An antibody Fv against a DUF5069 protein

The target is a DUF5069 domain-containing protein from Roseimicrobium sp. ORNL1, and the binder is an antibody Fv.

Target sequence: MNPPQRSPREKVGGLFYFGRMLDKIRVHQRGELPEEYHPNFGLAIGMDGRMCSYLGVAFAEVCTRVQQGGTDEEILAWCCEHSGFQLTEERVYIWNEFARKVGWNDLPGRFLRRVKAEDGLADRDDLVTAFEIIDFREGRAK

Starting design: VH: EVQLVQSGAEVKKPGASVKVSCKASGYTFTNDYIHWVRQAPGQGLEWMGRIKAKNGATNYAQKFQGRVTMTRDTSISTAYMELSRLRSDDTAVYYCARYSLMYWGQGTLVTVSS VL: QSVLTQPPSVSEAPRQRVTISCSGSSSNFEDSDVHWYQQLPGKAPKLLIYYNAIRAAGVSDRFSGSKSGTSASLAISGLQSEDEADYYCAAEDLITSRWVFGGGTKLTVL

Predicted complex (target, then binder):
């Protein structure tokens, strides 16, 4: 089965993860997001919640905006205008360096190791970060 | 279009077991969990547990641990909930639901009386 | 462990606004999302609001949801007699991955 969402490494406006979040919202609104992804849908302490918090928008507001249609770039521009967030090269860099390292030597890493063990991946020491685990589980890596 | 159709009403005696079925159509059955929620007469909704249709993994509410068994048959897109050692306070309407409780079956009345 | 507390009943006059509260007793409720259901007599529950504030498809904009800290609210404006129903909040416990419902609130339109 094809994964319902793009890789978190694909960029929109230079930002990791934003495009994946939009795919997830679109698929969920169609009733087609596999339920195993639902516990993390818009979760405040998950990547959806952190992406929204960084941009200064509420996840529910983004969902409402996505429902109206438009391109990824139009929706990102809307987020920035709505919150007054200035999307600078420095802010893109800061988000991207954070996002790609979630799970490495941090509190989320403890949670991800438990999830790996439940998926039968406890011996995969090369899969550490959320991005690495997601891309492996969805068939984009090794 | 999406439907969850449950088996018909049942009358049981205390100590017996009941098995309620929930047949799904109009979506990819293996994408979702099937949840079971019951409601005693005049009472609120009570989540009993769920089963992942893809692999059969279950998560039961603590109250029902040891009495409830949830199974499914992917070849006929059907989930089952079995409740054993029935007592009169198990009299309720039993619902199946999917997609994080967004879509519900019609309910199955189970009456436990002597 | 989580218990979701709702008032057992609320009432209000037609065309007015009513709110129904839902509060959690556990510390992880602050991070949980709340969903709201309407149940008409003899019917299965119907989703109104999910993830605190997103309206389900086909639900009137008279219904809205919000959440702040340990408390969530369902608001219904422009009350109509057909809004008389039982209303439930629900959440998934982040630690156990189990669902819990509030006790339900009976709405009467006077």
């Amino acid at each position: 089965m094809n994964p319902p969402q793009r890789s978190p490494r694909e960029k929109v406006g230079g930002l990791f993860y934003f495009g994946r979040m939009l795919d997830k919202i679109r698929v969920h609104q169609r009733g087609e997001l596999p339920e195993e992804y639902h516990p993390n849908f818009g979760l405040a302490i998950g990547m959806d919640g952190r992406m929204c918090s960084y941009l200064g928008v509420a996840f529910a507001e983004v969902c409402t905006r996505v429902q109206q249609g438009g391109t990824d770039e139009e929706i990102l521009a809307w987020c920035c205008e709505h919150s007054g967030f200035q999307l600078t090269e420095e802010r893109v860099y800061i988000w991207n360096e954070f996002a790609r390292k979630v799970g490495w030597n941090d509190l989320p890493g403890r949670f991800l190791r438990r999830v790996k063990a439940e998926d039968g991946l406890a011996d995969r020491d090369d899969l550490v970060t959320a991005f690495e685990i997601i891309d492996f589980r969805e068939g984009r890596a090794k | 279009e999406v439907q969850l159709v449950q088996s018909g009403a049942e009358v049981k005696k205390p100590g017996a077991s009941v098995k309620v079925s929930c047949k799904a159509s109009g979506y990819t059955f293996t994408n979702d969990y099937i949840h079971w929620v019951r409601q005693a007469p005049g009472q609120g909704l009570e989540w009993m547990g769920r089963i992942k249709a893809k692999n059969g993994a279950t998560n039961y509410a603590q109250k029902f641990q040891g009495r409830v068994t949830m199974t499914r048959d992917t070849s006929i897109s059907t989930a089952y909930m079995e409740l054993s050692r029935l007592r009169s306070d198990d009299t309720a309407v039993y619902y199946c639901a999917r997609y994080s409780l967004m879509y519900w079956g019609q309910g199955t009345l189970v009456t436990v009386s002597s | 462990q989580s218990v979701l507390t709702q008032p057992p009943s609320v009432s209000e006059a037609p065309r007015q606004r009513v709110t129904i509260s839902c509060s959690g007793s556990s510390s992880n409720f602050e991070d949980s999302d709340v969903h709201w259901y309407q149940q008409l007599p003899g019917k299965a529950p119907k989703l109104l609001i999910y993830y605190n504030a997103i309206r389900a498809a086909g639900v009137s904009d008279r219904f809205s949801g919000s959440k702040s800290g340990t408390s969530a609210s369902l608001a219904i404006s422009g009350l109509q007699s057909e809004d008389e129903a039982d209303y439930y909040c629900a959440a998934e416990d982040l630690i156990t991955s189990r669902w819990v419902f509030g006790g339900g609130t009976k709405l009467t339109v006077l």

Numbering is sequential along each chain. The site covers the target's helices and loops from V27 to I45, together with a helical patch at F59, A60 and C63. The heavy chain gathers around target E35, while the light chain meets the nonpolar F41, L43 and I45 and the helical patch. All structures and binding outcomes here are computed predictions, with no measurement behind them.

1. With heavy-chain Y33S and R98K and light-chain I54D introduced, predicted affinity falls sharply. Originally, heavy-chain Y33 rests against target E35, heavy-chain R98 is peripheral, and light-chain I54 covers target A60 and C63. The variant cannot be placed reliably, so its contacts are unknown. Losing a ring and putting a charge beside a nonpolar patch are both plausible costs. The start remains the working design.

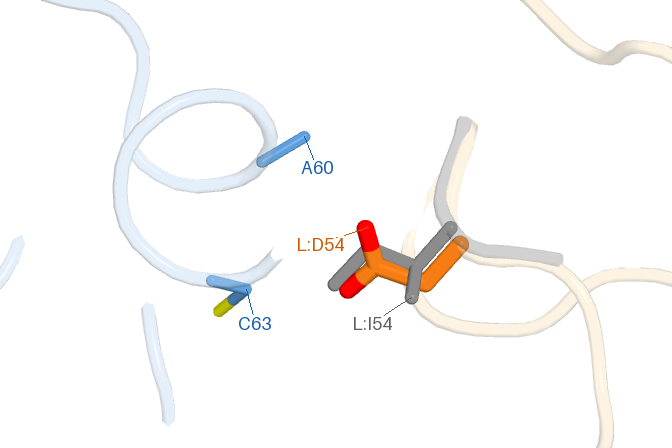
Light-chain I54D, overlaid on the earlier pose beside target A60 and C63, with the old side chain gray, the new one orange and target residues blue. Dashes in these pictures mark polar contacts in a single prediction; the discussion ignores those that don't recur across predictions.

2. Light-chain D33E is predicted to be indistinguishable from the working design and is not kept. Aspartate grazes target F41 and L43, and glutamate grazes G42, L43 and A44. The longer side chain shifts a marginal contact while retaining its charge.

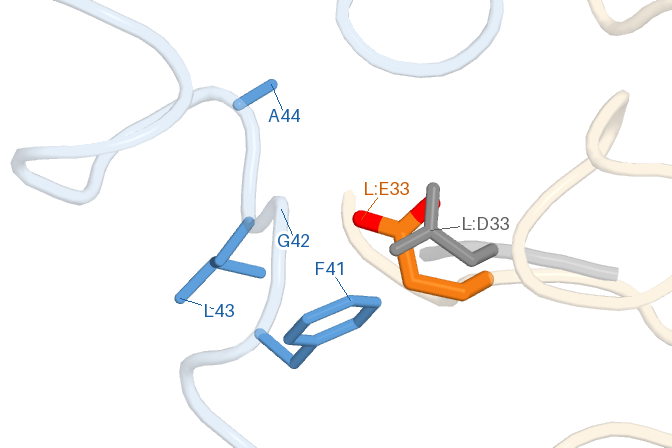
Light-chain D33E beside target F41, G42, L43 and A44.

3. Light-chain D33N is predicted to improve binding and enters the working design. Asparagine only brushes target F41, G42 and L43, and the salt bridge from heavy-chain K52 to target E36 disappears, so the contacts offer no clear explanation. Since glutamate brings no benefit, a neutral amide may suit this largely nonpolar loop better than an acid.

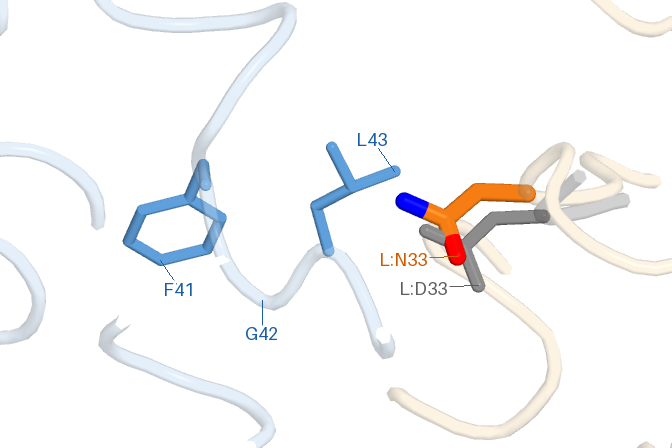
Light-chain D33N beside target F41, G42 and L43.

4. Carrying heavy-chain D32S and R98Y and light-chain I54R, the binder forms a weaker predicted interaction, and the variant is set aside. Heavy-chain S32 replaces a like-charge approach to target E35 with a hydrogen bond, but Y98 finds no lasting contact. Light-chain R54 largely leaves the helical patch, and heavy-chain Y99 loses its hold on target H28. These losses may outweigh the gains, which include bonds to target G31 and E118.

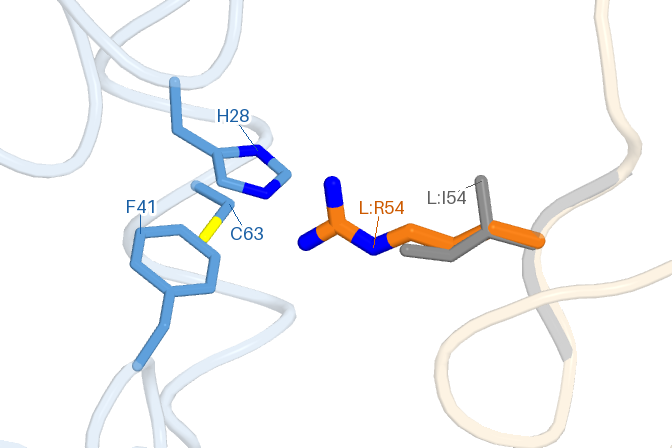
Light-chain I54R near target H28, F41 and C63, with the old binder overlaid on the new pose.

5. With light-chain D31Y, A53S and I54L introduced, computed affinity holds steady, and the working design stands. Tyrosine meets target I45 as aspartate did, and serine remains at the fringe of target A60. Leucine loses target F59 but still covers A60 and C63, suggesting that the patch accepts another aliphatic residue.

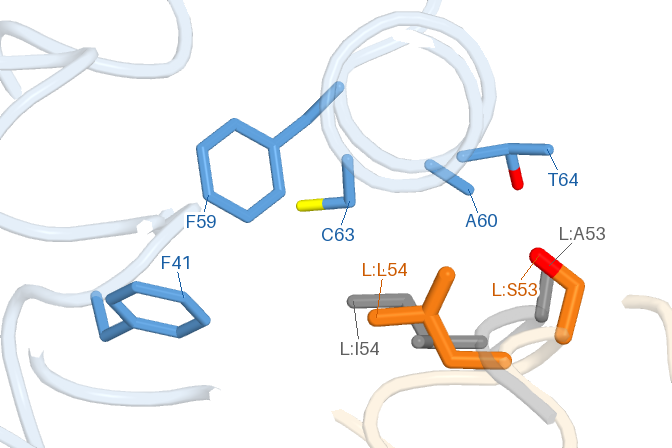
Light-chain I54L and A53S near target F41, F59, A60, C63 and T64.

6. Heavy-chain Y99M gives a much looser predicted complex and is dropped. Tyrosine hydrogen-bonds to the backbone of target H28, E32 and L33 and lies against H28, G31 and H38. Methionine retains only the G31 and H38 contacts and the main-chain bond to target E35. Either the missing hydroxyl or the missing flat ring could matter, and this variant cannot separate them.

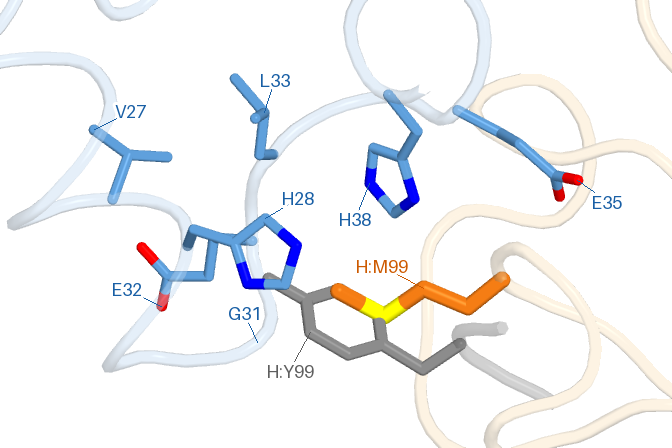
Heavy-chain Y99M among target H28, G31, E32, L33, E35 and H38.

7. Light-chain Y51F is expected to impair binding, so tyrosine stays. Phenylalanine preserves the ring contacts with target H28 and F41 but cannot hydrogen-bond to the H38 backbone. The hydroxyl therefore appears useful, and a restored salt bridge from heavy-chain K52 to target E36 does not compensate.

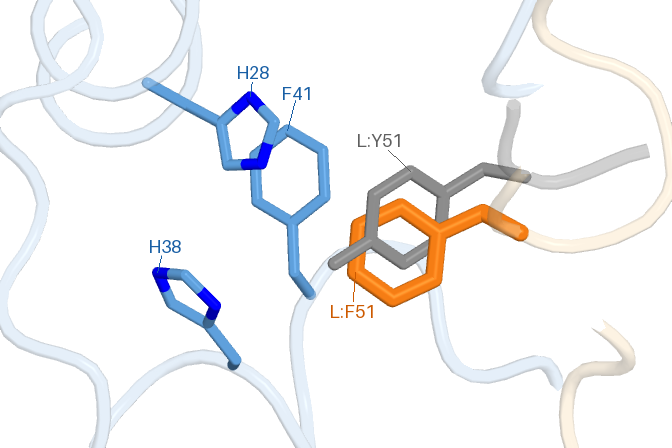
Light-chain Y51F beside target H28, H38 and F41.

8. Carrying heavy-chain M102A, the binder forms a modelled interaction that roughly matches the working design's, and the replacement is not adopted. Alanine gives up methionine's contact with target H28, which seems to contribute little.

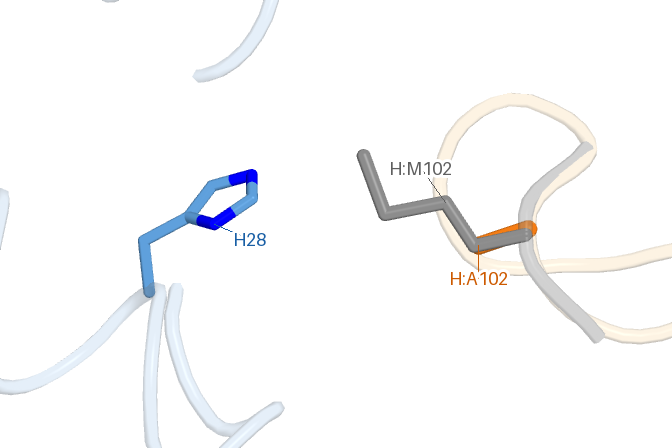
Heavy-chain M102A near target H28.

9. With heavy-chain A53G and Y99H and light-chain N33S introduced, predicted affinity drops steeply, and none is kept. Heavy-chain position 53 has no stable contact either way, and H99 preserves tyrosine's contacts except the bond to the target H28 backbone. Light-chain S33 disengages, while light-chain D31 and L94 lose target I45 and L43. Release of that loop may outweigh new heavy-chain contacts with target G31 and E36, though no single replacement can be blamed.

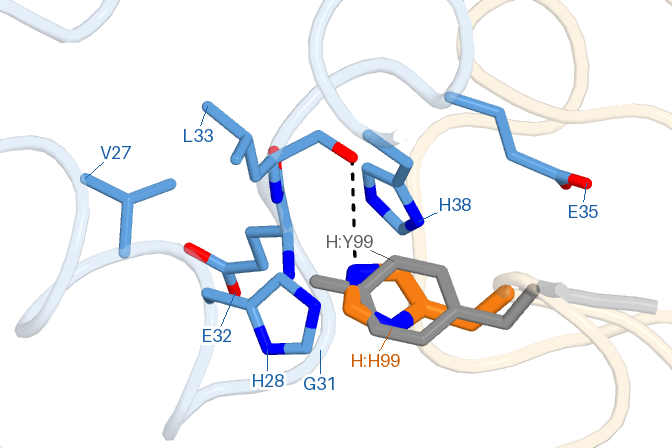
Heavy-chain Y99H among target H28, G31, E32, L33, E35 and H38.

10. Heavy-chain S100N is computed to bind far more loosely and is discarded. Serine hydrogen-bonds to the side chains of target E35 and H38. Asparagine keeps the main-chain bond to E35 and touches H38, but loses those side-chain bonds. A small hydroxyl probably fits a geometry that the longer amide cannot.

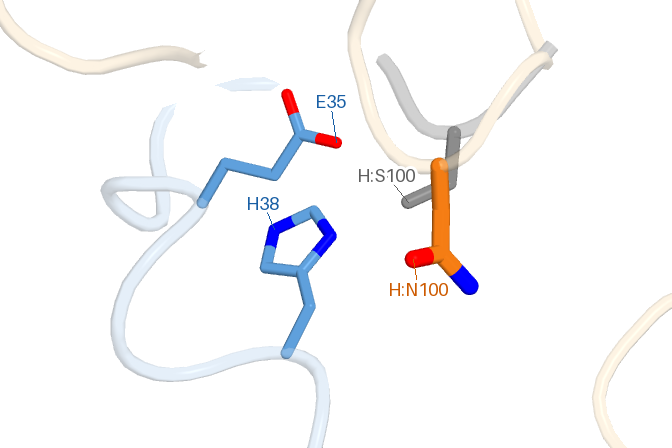
Heavy-chain S100N beside target E35 and H38.

11. Heavy-chain M102A with light-chain D31Y and E92L is predicted to improve binding, and all three enter the working design. Heavy-chain A102 again releases target H28, and light-chain Y31 stays against target I45. Light-chain L92 settles onto target P39, which glutamate scarcely reached, and light-chain N33 gains a bond to the target G42 backbone. Leucine against proline is a plausible nonpolar gain, but its effect is not isolated.

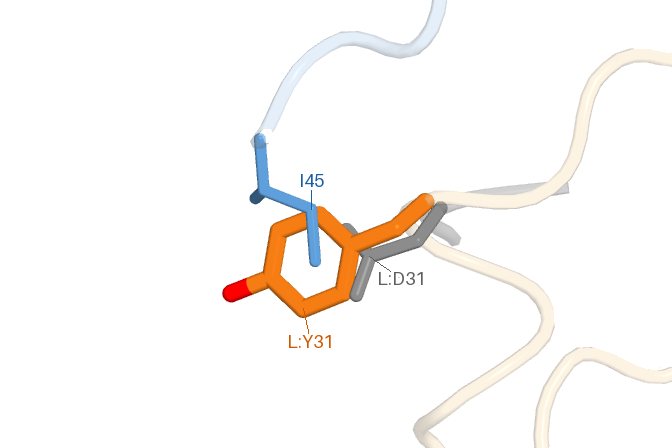
Light-chain D31Y beside target I45.

12. Carrying light-chain Y50N, the binder forms a stronger predicted interaction and becomes the working design. This framework position largely withdraws from target H28. Neighboring light-chain Y51 now lies against H28 and hydrogen-bonds to it, giving up the target H38 backbone, while light-chain N33 loses its bond to target G42. The smaller residue may give Y51 room for a better arrangement.

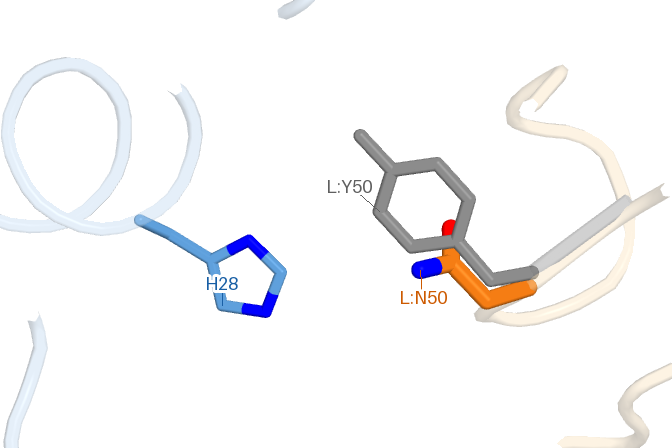
Light-chain Y50N near target H28.

13. With heavy-chain Y99H introduced alone, modelled affinity is about unchanged, and tyrosine is retained. Histidine keeps target G31, H38 and the main-chain bond to E35, but loses the H28 contact and the bonds to the H28, E32 and L33 backbone. Methionine lost the same contacts, so they alone cannot explain its result. An aromatic ring may be what matters, although the surrounding design has also changed.

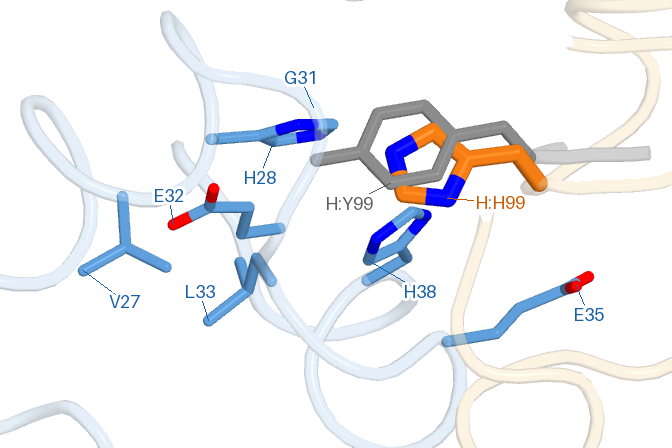
Heavy-chain Y99H with target V27, H28, G31, E32, L33, E35 and H38.

14. Heavy-chain Y33Q with light-chain Y51W and I54F gives a far looser predicted complex and is rejected. Heavy-chain Q33 maintains the contacts with target E35. Light-chain W51 trades the bond to target H28 for one to the F41 backbone, and light-chain F54 loses target F59. Heavy-chain Y99 exchanges its bonds to the target H28 and E32 backbone for one to the H28 side chain. Bulkier rings may disturb the fit, but the individual effects are unresolved.

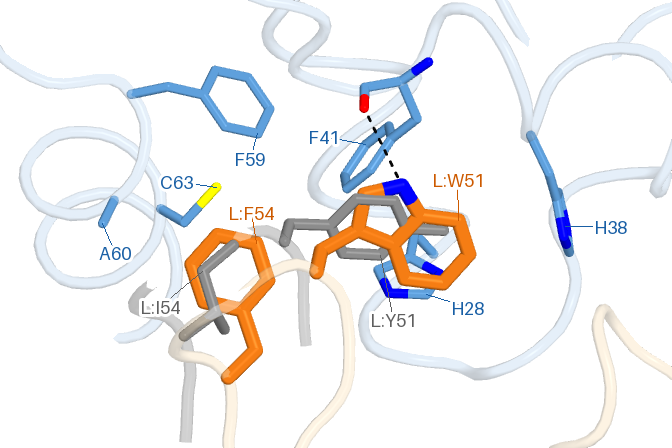
Light-chain Y51W and I54F near target H28, H38, F41, F59, A60 and C63.

The best design is variant 12, carrying heavy-chain M102A and light-chain D31Y, D33N, Y50N and E92L. Its interface is confidently modelled, and it is predicted to bind far better than the start.

Final design: VH: EVQLVQSGAEVKKPGASVKVSCKASGYTFTNDYIHWVRQAPGQGLEWMGRIKAKNGATNYAQKFQGRVTMTRDTSISTAYMELSRLRSDDTAVYYCARYSLAYWGQGTLVTVSS VL: QSVLTQPPSVSEAPRQRVTISCSGSSSNFEYSNVHWYQQLPGKAPKLLINYNAIRAAGVSDRFSGSKSGTSASLAISGLQSEDEADYYCAALDLITSRWVFGGGTKLTVL

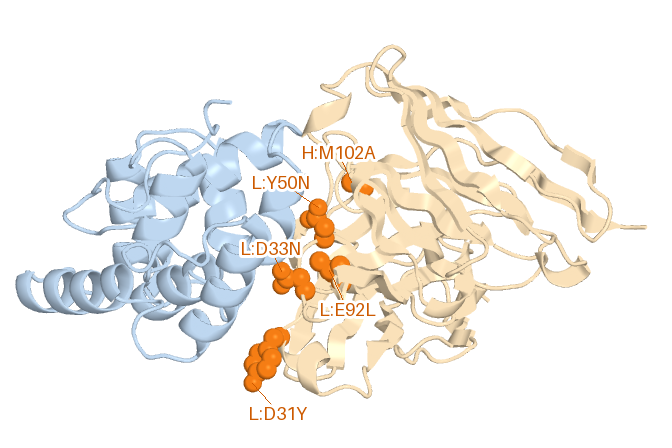
The final complex, with the target pale blue, the binder pale orange and side chains that differ from the start as orange spheres.

The predictions favor a binder that surrounds target E35 with hydrogen bonds from heavy-chain N31, Y33, H35, Y99 and S100, with a small hydroxyl at position 100 and probably an aromatic ring at 99. On the light chain, they favor tyrosine at 51, a smaller neighbor at 50 and a neutral amide at 33. Aliphatic residues at light-chain 54, 92 and 94 appear to suit the target's helical patch, P39 and L43 respectively, though none is tested alone. The replacements to avoid are heavy-chain Y99M and S100N, light-chain Y51F and, less certainly, charged or bulky residues at light-chain 54.